Fitting a small helical binder to RuvC

A methionine lies at the center of a patch on RuvC, a crossover junction endodeoxyribonuclease from Bacteroidota. Its flexible, oily side chain projects from a helix, with glutamines nearby and a nonpolar stretch to one side. Here a 67-residue minibinder is mutated against that patch. Every structure and outcome below reflects how a prediction model sees the interface, and none comes from an experiment.

The target sequence is: MTHALNEGPEPPEKLIMGIDPGTNVMGYAIIEVRGQRVKVLEYDVLNLGKNKKLTNHAQKLEFIFTQVTRLIEQFLPDELAIEAPFYGVNVQSMLKLGRAQGVAIAAALARQIPYVEYAPSRVKQSVTGNGQASKEQVAAMVVQILKIDADPSKLLDATDALAVALCHHFQSGPTMRLTTTKAGGKPGGPKKKAGATAASWDSFITNNPGRVK

The starting binder is: QMSHMEIVKALRENVDSLPEDLALDERKELAKKFAEELAAEQAKSEEERQDIINSALTLVRFKPVNQ

Folding the sequences together gives this model.
């Protein structure tokens, strides 16, 4: 065999950590992005409700902080993507979800890792093209995008964390920048050429409104 | 009738069969054509049809893990 097995320089890697906050189960995932390739490094859950050593909410928050810190130290992600709490639960549960999310964010900020928060509908839209997609639809897309063999019905919280990480990848790609969607766009700049108006789903993601020419 | 998981798997297999040297726009057009044909056979509503097309256009953005 020749030296052809030496593939030459690879695109730079970027590691994205995704978190799906929960009070009984918290999903987490780490993906590696190299150009157009996406590889799962790890995805699993932190089991908070069934861990008998965690007898109160404070112990659950401490455990989340410790475990997210350990994962950050192990994988050294470049960015954290985390799902926002949404309406549909009682006030007490929303407060607990917010605290769990805040602790995970604090673990990242303590290591100077930037984070982005995504609404659940944004995560669903990005992975399936439908902001009202079911968890099963999201899991089906995650399984096929990432070529994972896990039974999605057993690990829906972990595949939700993968979906959050994928959403972040779509939003932070070379053609989808937060600055291209910021209100601070430059209204007086030169007009964009007609090619930028192609109306595919991908073009919508990459050239969406707020961009002035 | 195919399940939703089987539909998404078929969409991924089609995308994986496309030549890697095609431009993204060409890959998207081919993936969309296959998705439209599959949706014509399998979708029971316009919402399902659009979901199948959207899934294909999402999948086309990703390369196989081993590449």
């Amino acid at each position: 065999m020749t030296h052809a097995l030496n593939e030459g320089p690879e695109p730079p890697e970027k590691l994205i950590m995704g978190i799906d906050p929960g009070t009984n189960v918290m999903g987490y995932a780490i993906i590696e992005v190299r150009g157009q390739r996406v590889k799962v490094l790890e995805y699993d859950v932190l089991n908070l409700g069934k861990n008998k050593k965690l007898t109160n909410h404070a112990q659950k928050l401490e455990f989340i902080f410790t475990q997210v810190t350990r994962l950050i130290e192990q994988f050294l992600p470049d960015e954290l993507a985390i799902e926002a709490p949404f309406y549909g639960v009682n006030v007490q549960s929303m407060l607990k979800l917010g605290r769990a999310q805040g602790v995970a964010i604090a673990a990242a900020l303590a290591r100077q890792i930037p984070y982005v928060e995504y609404a659940p509908s944004r995560v669903k839209q990005s992975v399936t093209g439908n902001g009202q997609a079911s968890k099963e639809q999201v899991a089906a897309m995650v399984v096929q995008i990432l070529k994972i063999d896990a039974d999605p019905s057993k690990l829906l919280d972990a595949t939700d964390a993968l979906a959050v990480a994928l959403c972040h990848h779509f939003q932070s790609g070379p053609t989808m920048r937060l600055t291209t969607t910021k209100a601070g766009g430059k209204p007086g700049g030169p007009k964009k050429k007609a090619g930028a108006t192609a109306a595919s789903w991908d073009s919508f993601i990459t050239n969406n409104p707020g961009r002035v020419k | 009738q195919m399940s939703h998981m089987e539909i998404v798997k078929a969409l991924r297999e089609n995308v994986d069969s496309l030549p890697e040297d095609l431009a993204l726009d060409e890959r998207k057009e081919l993936a969309k054509k296959f998705a439209e044909e599959l949706a014509a056979e399998q979708a029971k509503s316009e919402e399902e049809r659009q979901d199948i097309i959207n899934s294909a256009l999402t999948l086309v953005r990703f390369k196989p893990v081993n590449q």

That methionine is the target's Met141, and the binder's first and third helices meet over it. Each trial mutates the best design so far, called the parent sequence, and is judged against it.

The first trial changes the binder's proline 64 to glycine, in a loop where the proline grazes the target's Arg37. Compared with the parent sequence, this produces tighter predicted binding, so it is kept. Gly64 brushes the target's Gln36 and the binder resettles, with Met5 reaching the target's Val143 and Arg12 trading hydrogen bonds to the target's backbone for one to the Gln144 side chain. Glycine's flexibility may let the helices seat more comfortably.

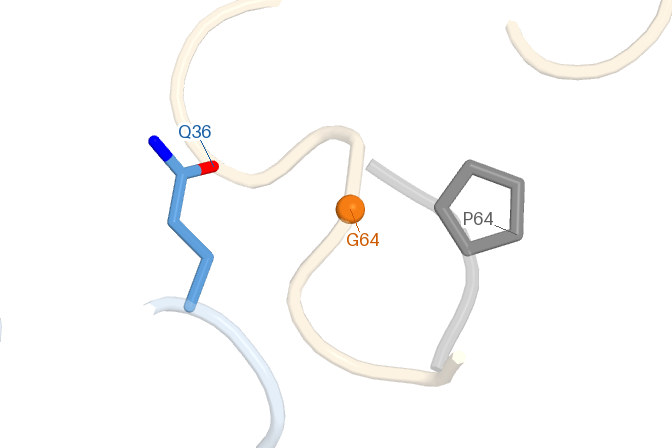
Proline 64 to glycine near the target's Gln36, with the old binder overlaid on the new pose, the old residue gray, the new one orange and the target's residues blue. Dashes in these pictures mark polar contacts in a single prediction; some don't hold up in repeat predictions, and the text doesn't count them.

Next comes threonine 58 to valine, in the third helix. The threonine rests against the target's Val127, Thr128 and Met141 and hydrogen bonds to the backbone of Gly129. The mutation is expected to improve binding, and it carries forward. Valine gives up the hydrogen bond but keeps the other contacts. It has a methyl where threonine has a hydroxyl, which suggests that this spot prefers a nonpolar group.

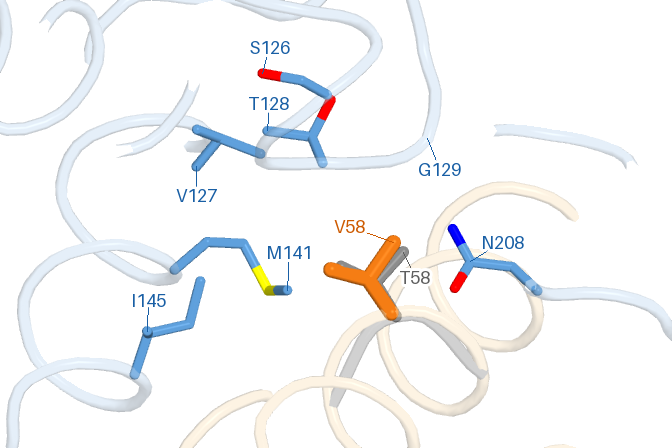
Threonine 58 to valine, overlaid among target residues including Val127, Thr128, Gly129 and Met141.

The third trial combines leucine 59 to valine, phenylalanine 62 to tyrosine and lysine 63 to phenylalanine. From the third helix, the leucine touches the target's Met141 and the phenylalanine its Ile145 and Phe170, while the loop lysine skims its Gln36. Our model suggests that the set hinders recognition of the target, and it is dropped. The binder moves, Val59 hardly reaches Met141, Tyr62 adds the target's Leu166, and Phe63 finds no lasting partner. Shortening position 59 may be costly, but the three effects cannot be separated.

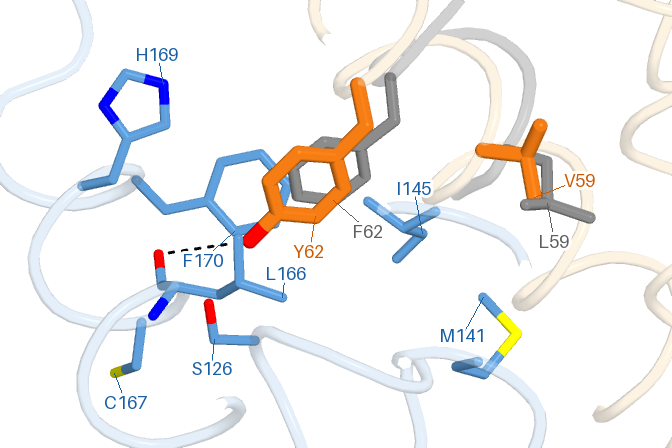
Leucine 59 to valine and phenylalanine 62 to tyrosine, near the target's Met141, Ile145, Leu166 and Phe170.

Serine 55 to phenylalanine replaces a small third-helix residue that touches the target's Met141. Adding it to the binder should make predicted binding tighter, and it joins the parent sequence. The ring keeps Met141 and extends to the target's Thr128 and Gln137, probably covering surface that serine is too short to reach.

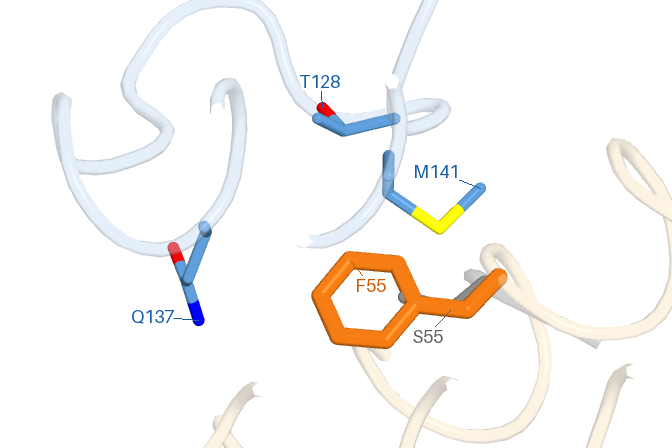
Serine 55 to phenylalanine, with the target's Thr128, Gln137 and Met141.

Valine 58 to leucine lengthens the binder side chain facing the target's Val127, Thr128 and Met141. What it produces in the model is essentially unaltered binding, so valine stays. Leucine loses Val127, and the binder adjusts, gaining contacts with the target's Asn130 while shedding others around Leu166 and Phe170. Either nonpolar residue seems to serve, with no reward for extra length.

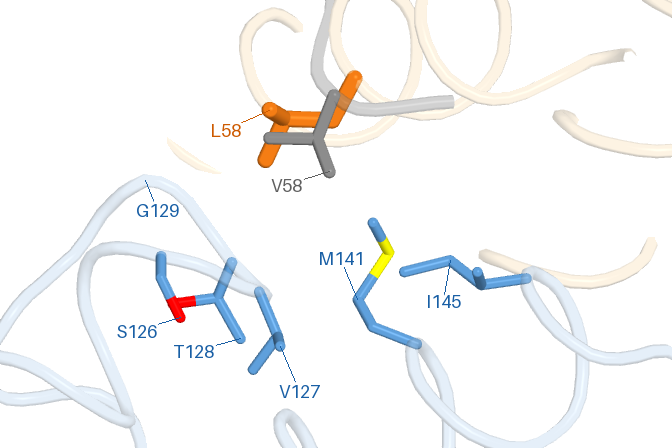
Valine 58 to leucine beside the target's Val127, Thr128 and Met141.

The next trial makes three mutations: lysine 9 to glutamate, leucine 59 to aspartate and phenylalanine 62 to tryptophan. The lysine, on the first helix, lies against the target's Gln144, the leucine against Met141, and the phenylalanine against Ile145, Leu166 and Phe170. Relative to the parent sequence, the combination produces far looser predicted binding and is discarded. The model cannot place this binder reliably, so there are no new contacts to read. Burying a charged aspartate against methionine is a plausible cause, though the other mutations may contribute.

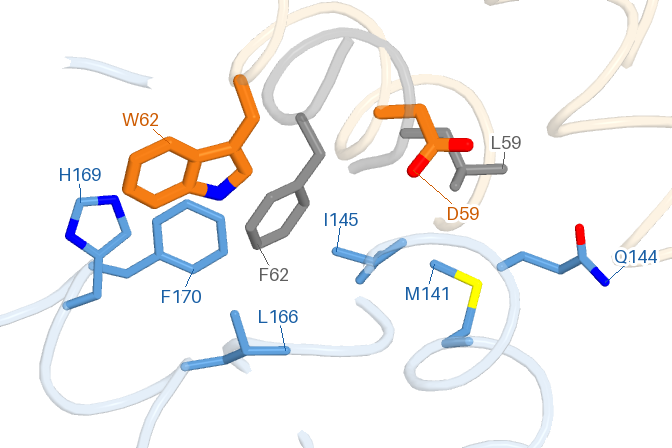
Leucine 59 to aspartate and phenylalanine 62 to tryptophan, superimposed on the parent's pose near the target's Met141, Ile145, Leu166 and Phe170.

Phenylalanine 62 to isoleucine removes the binder's ring from its place against the target's Ile145, Leu166 and Phe170. It is expected to leave binding about as it is, and is not adopted. Isoleucine holds Ile145 and Phe170, while the binder's Arg61 leaves Phe170 for a hydrogen bond to the backbone of the target's Ser126. An aromatic ring appears to be optional here.

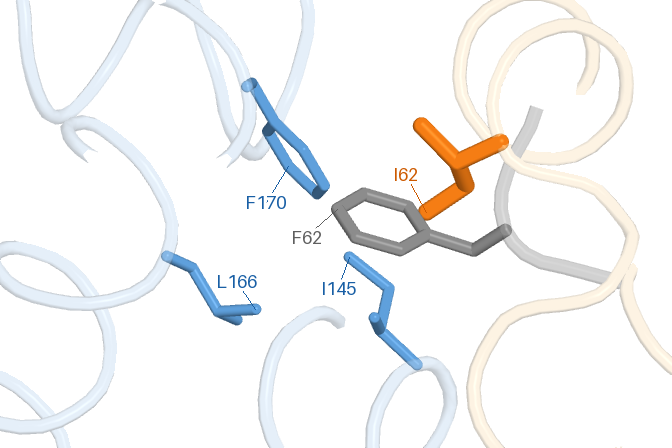
Phenylalanine 62 to isoleucine, with the target's Ile145, Leu166 and Phe170.

Leucine 59 to tyrosine puts a hydroxyl-bearing ring where the binder meets the target's Met141. Our model suggests that this hinders recognition, so leucine remains. Tyrosine contacts the target's Ile145 instead of Met141, and the binder changes position. Its size, its polar tip or both together may fit poorly on this oily surface.

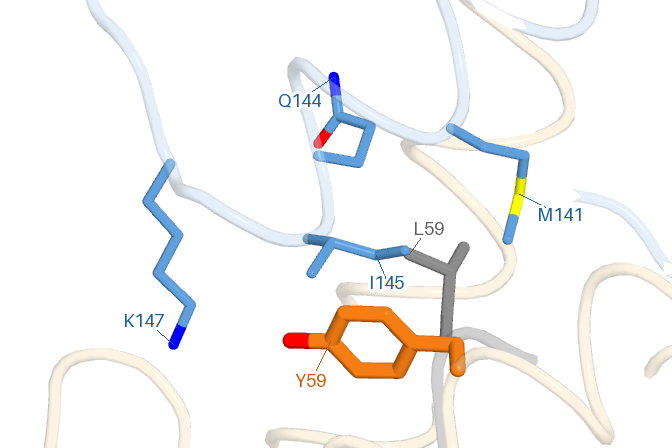
Leucine 59 to tyrosine among the target's Met141, Gln144, Ile145 and Lys147.

On the first helix, the next mutation is arginine 12 to tyrosine. The arginine hydrogen bonds to the target's Gln144 and lies along both it and Lys147, despite sharing the lysine's positive charge. The swap should make binding far weaker, according to the model, and it is rejected. Tyrosine still touches Gln144 but hydrogen bonds to Lys147, and in the repositioned binder Lys9 loses Gln144. Arginine's reach and its bond to the glutamine probably outweigh any charge repulsion.

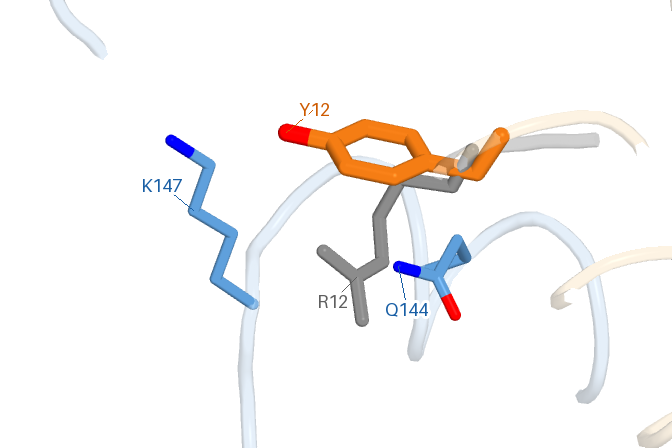
Arginine 12 to tyrosine beside the target's Gln144 and Lys147.

Phenylalanine 62 to histidine offers a smaller, more polar ring in place of the one touching the target's Ile145, Leu166 and Phe170. What this produces is tighter computed binding, and histidine is kept. It retains only Phe170, but the binder's Leu59 now reaches Ile145, and its Val65 meets Ile145 and Phe170. The gain may come from these neighbors closing in. Smaller size alone is unlikely to explain it, since isoleucine brings no such benefit.

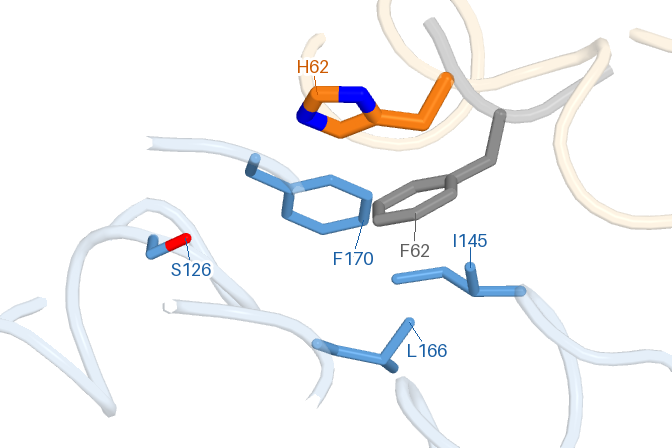
Phenylalanine 62 to histidine, with the target's Ser126, Ile145, Leu166 and Phe170.

Another trial joins histidine 4 to tryptophan, valine 8 to isoleucine and alanine 40 to glutamate. On the first helix, the histidine touches the target's Gln137 and the valine its Ala140, Met141 and Gln144. The alanine, on the second helix, makes no consistent contact. Against the parent sequence, the trio produces tighter predicted binding, and all three carry forward. Trp4 and Ile8 keep the same partners, and Glu40 stays out of the interface. Larger side chains may cover those partners more fully, but no single mutation can take the credit.

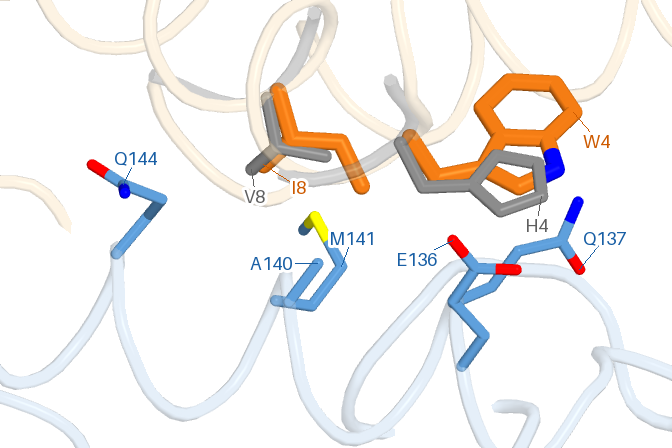
Histidine 4 to tryptophan and valine 8 to isoleucine, along the target's Gln137, Ala140, Met141 and Gln144.

Lysine 9 to glutamine removes a binder charge that lies against the target's Gln144. Binding is expected to stay much the same, so lysine is retained. Glutamine keeps the contact, though the binder moves and its Asn66 loses a hydrogen bond to the backbone of the target's Leu146. The positive charge seems dispensable.

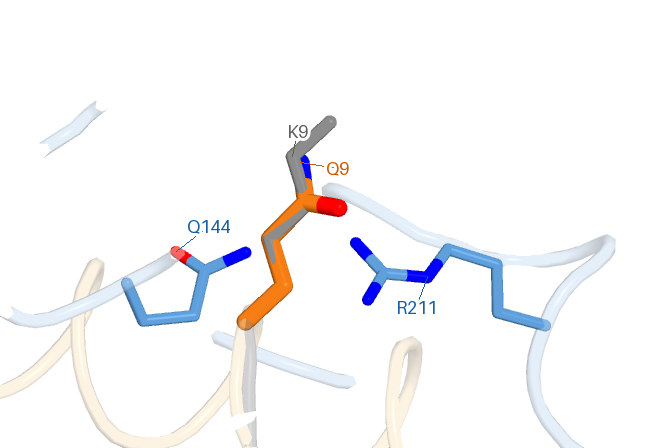
Lysine 9 to glutamine, overlaid near the target's Gln144 and Arg211.

Arginine 61 to glutamate reverses a third-helix charge that by now has no stable partner on the target. Our model suggests that this has little effect on recognition, and the parent sequence stands. Glutamate finds no partner either, which probably explains the indifference.

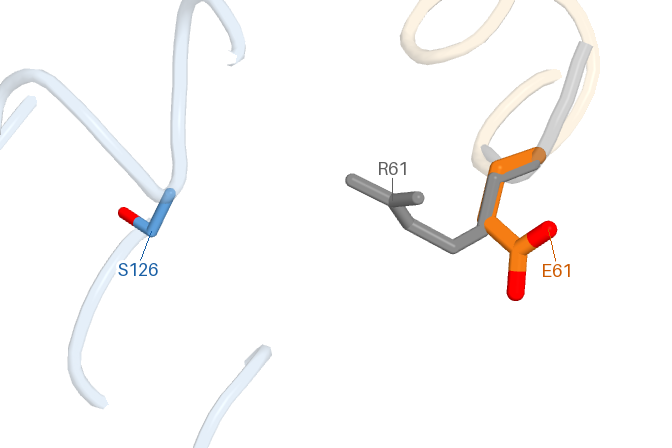
Arginine 61 to glutamate, with the target's Ser126.

Leucine 59 to phenylalanine alters a binder residue that now touches the target's Met141, Gln144 and Ile145. Adding this ring should make modelled binding little different, so leucine stays. Phenylalanine keeps the same partners. That points to tyrosine's hydroxyl, more than its bulk, as the earlier problem, although the parent sequence has changed in between.

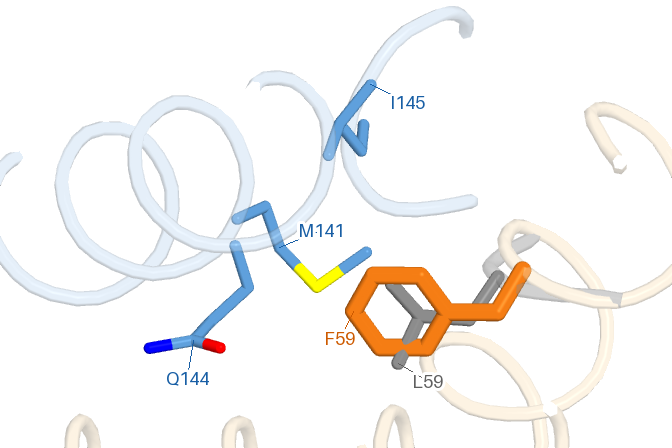
Leucine 59 to phenylalanine against the target's Met141, Gln144 and Ile145.

Tryptophan 4 to tyrosine shrinks the binder's ring beside the target's Gln137. What it produces is weaker predicted binding, and tryptophan is retained. Tyrosine still meets Gln137, but the binder's Met5 loses the target's Val143 and Asn66 loses its bond to Leu146, while Val58 regains the target's Val127. Tryptophan's broader face may seat this end of the helix better.

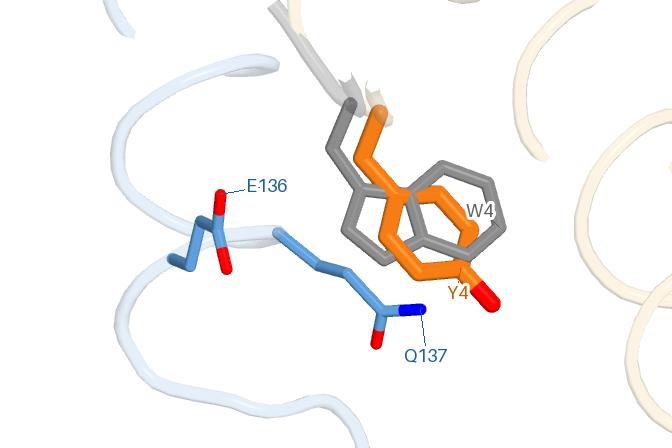
Tryptophan 4 to tyrosine near the target's Glu136 and Gln137.

The best design overall carries Trp4, Ile8, Glu40, Phe55, Val58, His62 and Gly64. It is predicted to bind far better than the starting binder, with a confidently modelled interface.

Its sequence is: QMSWMEIIKALRENVDSLPEDLALDERKELAKKFAEELAEEQAKSEEERQDIINFALVLVRHKGVNQ

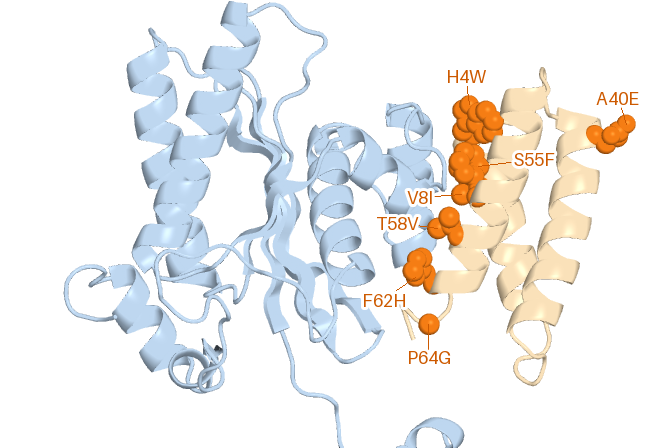
The whole final complex, with the target pale blue, the binder pale orange and the side chains that differ from the start as orange spheres.

The predictions favor a nonpolar cover over the target's Met141, built from binder positions 8, 55, 58 and 59. That means an aliphatic residue such as isoleucine at 8, phenylalanine at 55, valine or leucine at 58, and leucine or phenylalanine at 59. Around this center, they favor tryptophan over tyrosine at 4 against the target's Gln137, arginine at 12 for its hydrogen bond to Gln144, histidine at 62 beside Phe170, and a flexible glycine at 64. The binder's Asp16 and Asp51 pair with the target's Lys147 and Asn130, though no trial tests them.

The predictions tolerate glutamine at binder position 9 and glutamate at 61. They argue against tyrosine at 12 or 59 and, less certainly because those mutations come in groups, against a short or charged side chain at 59.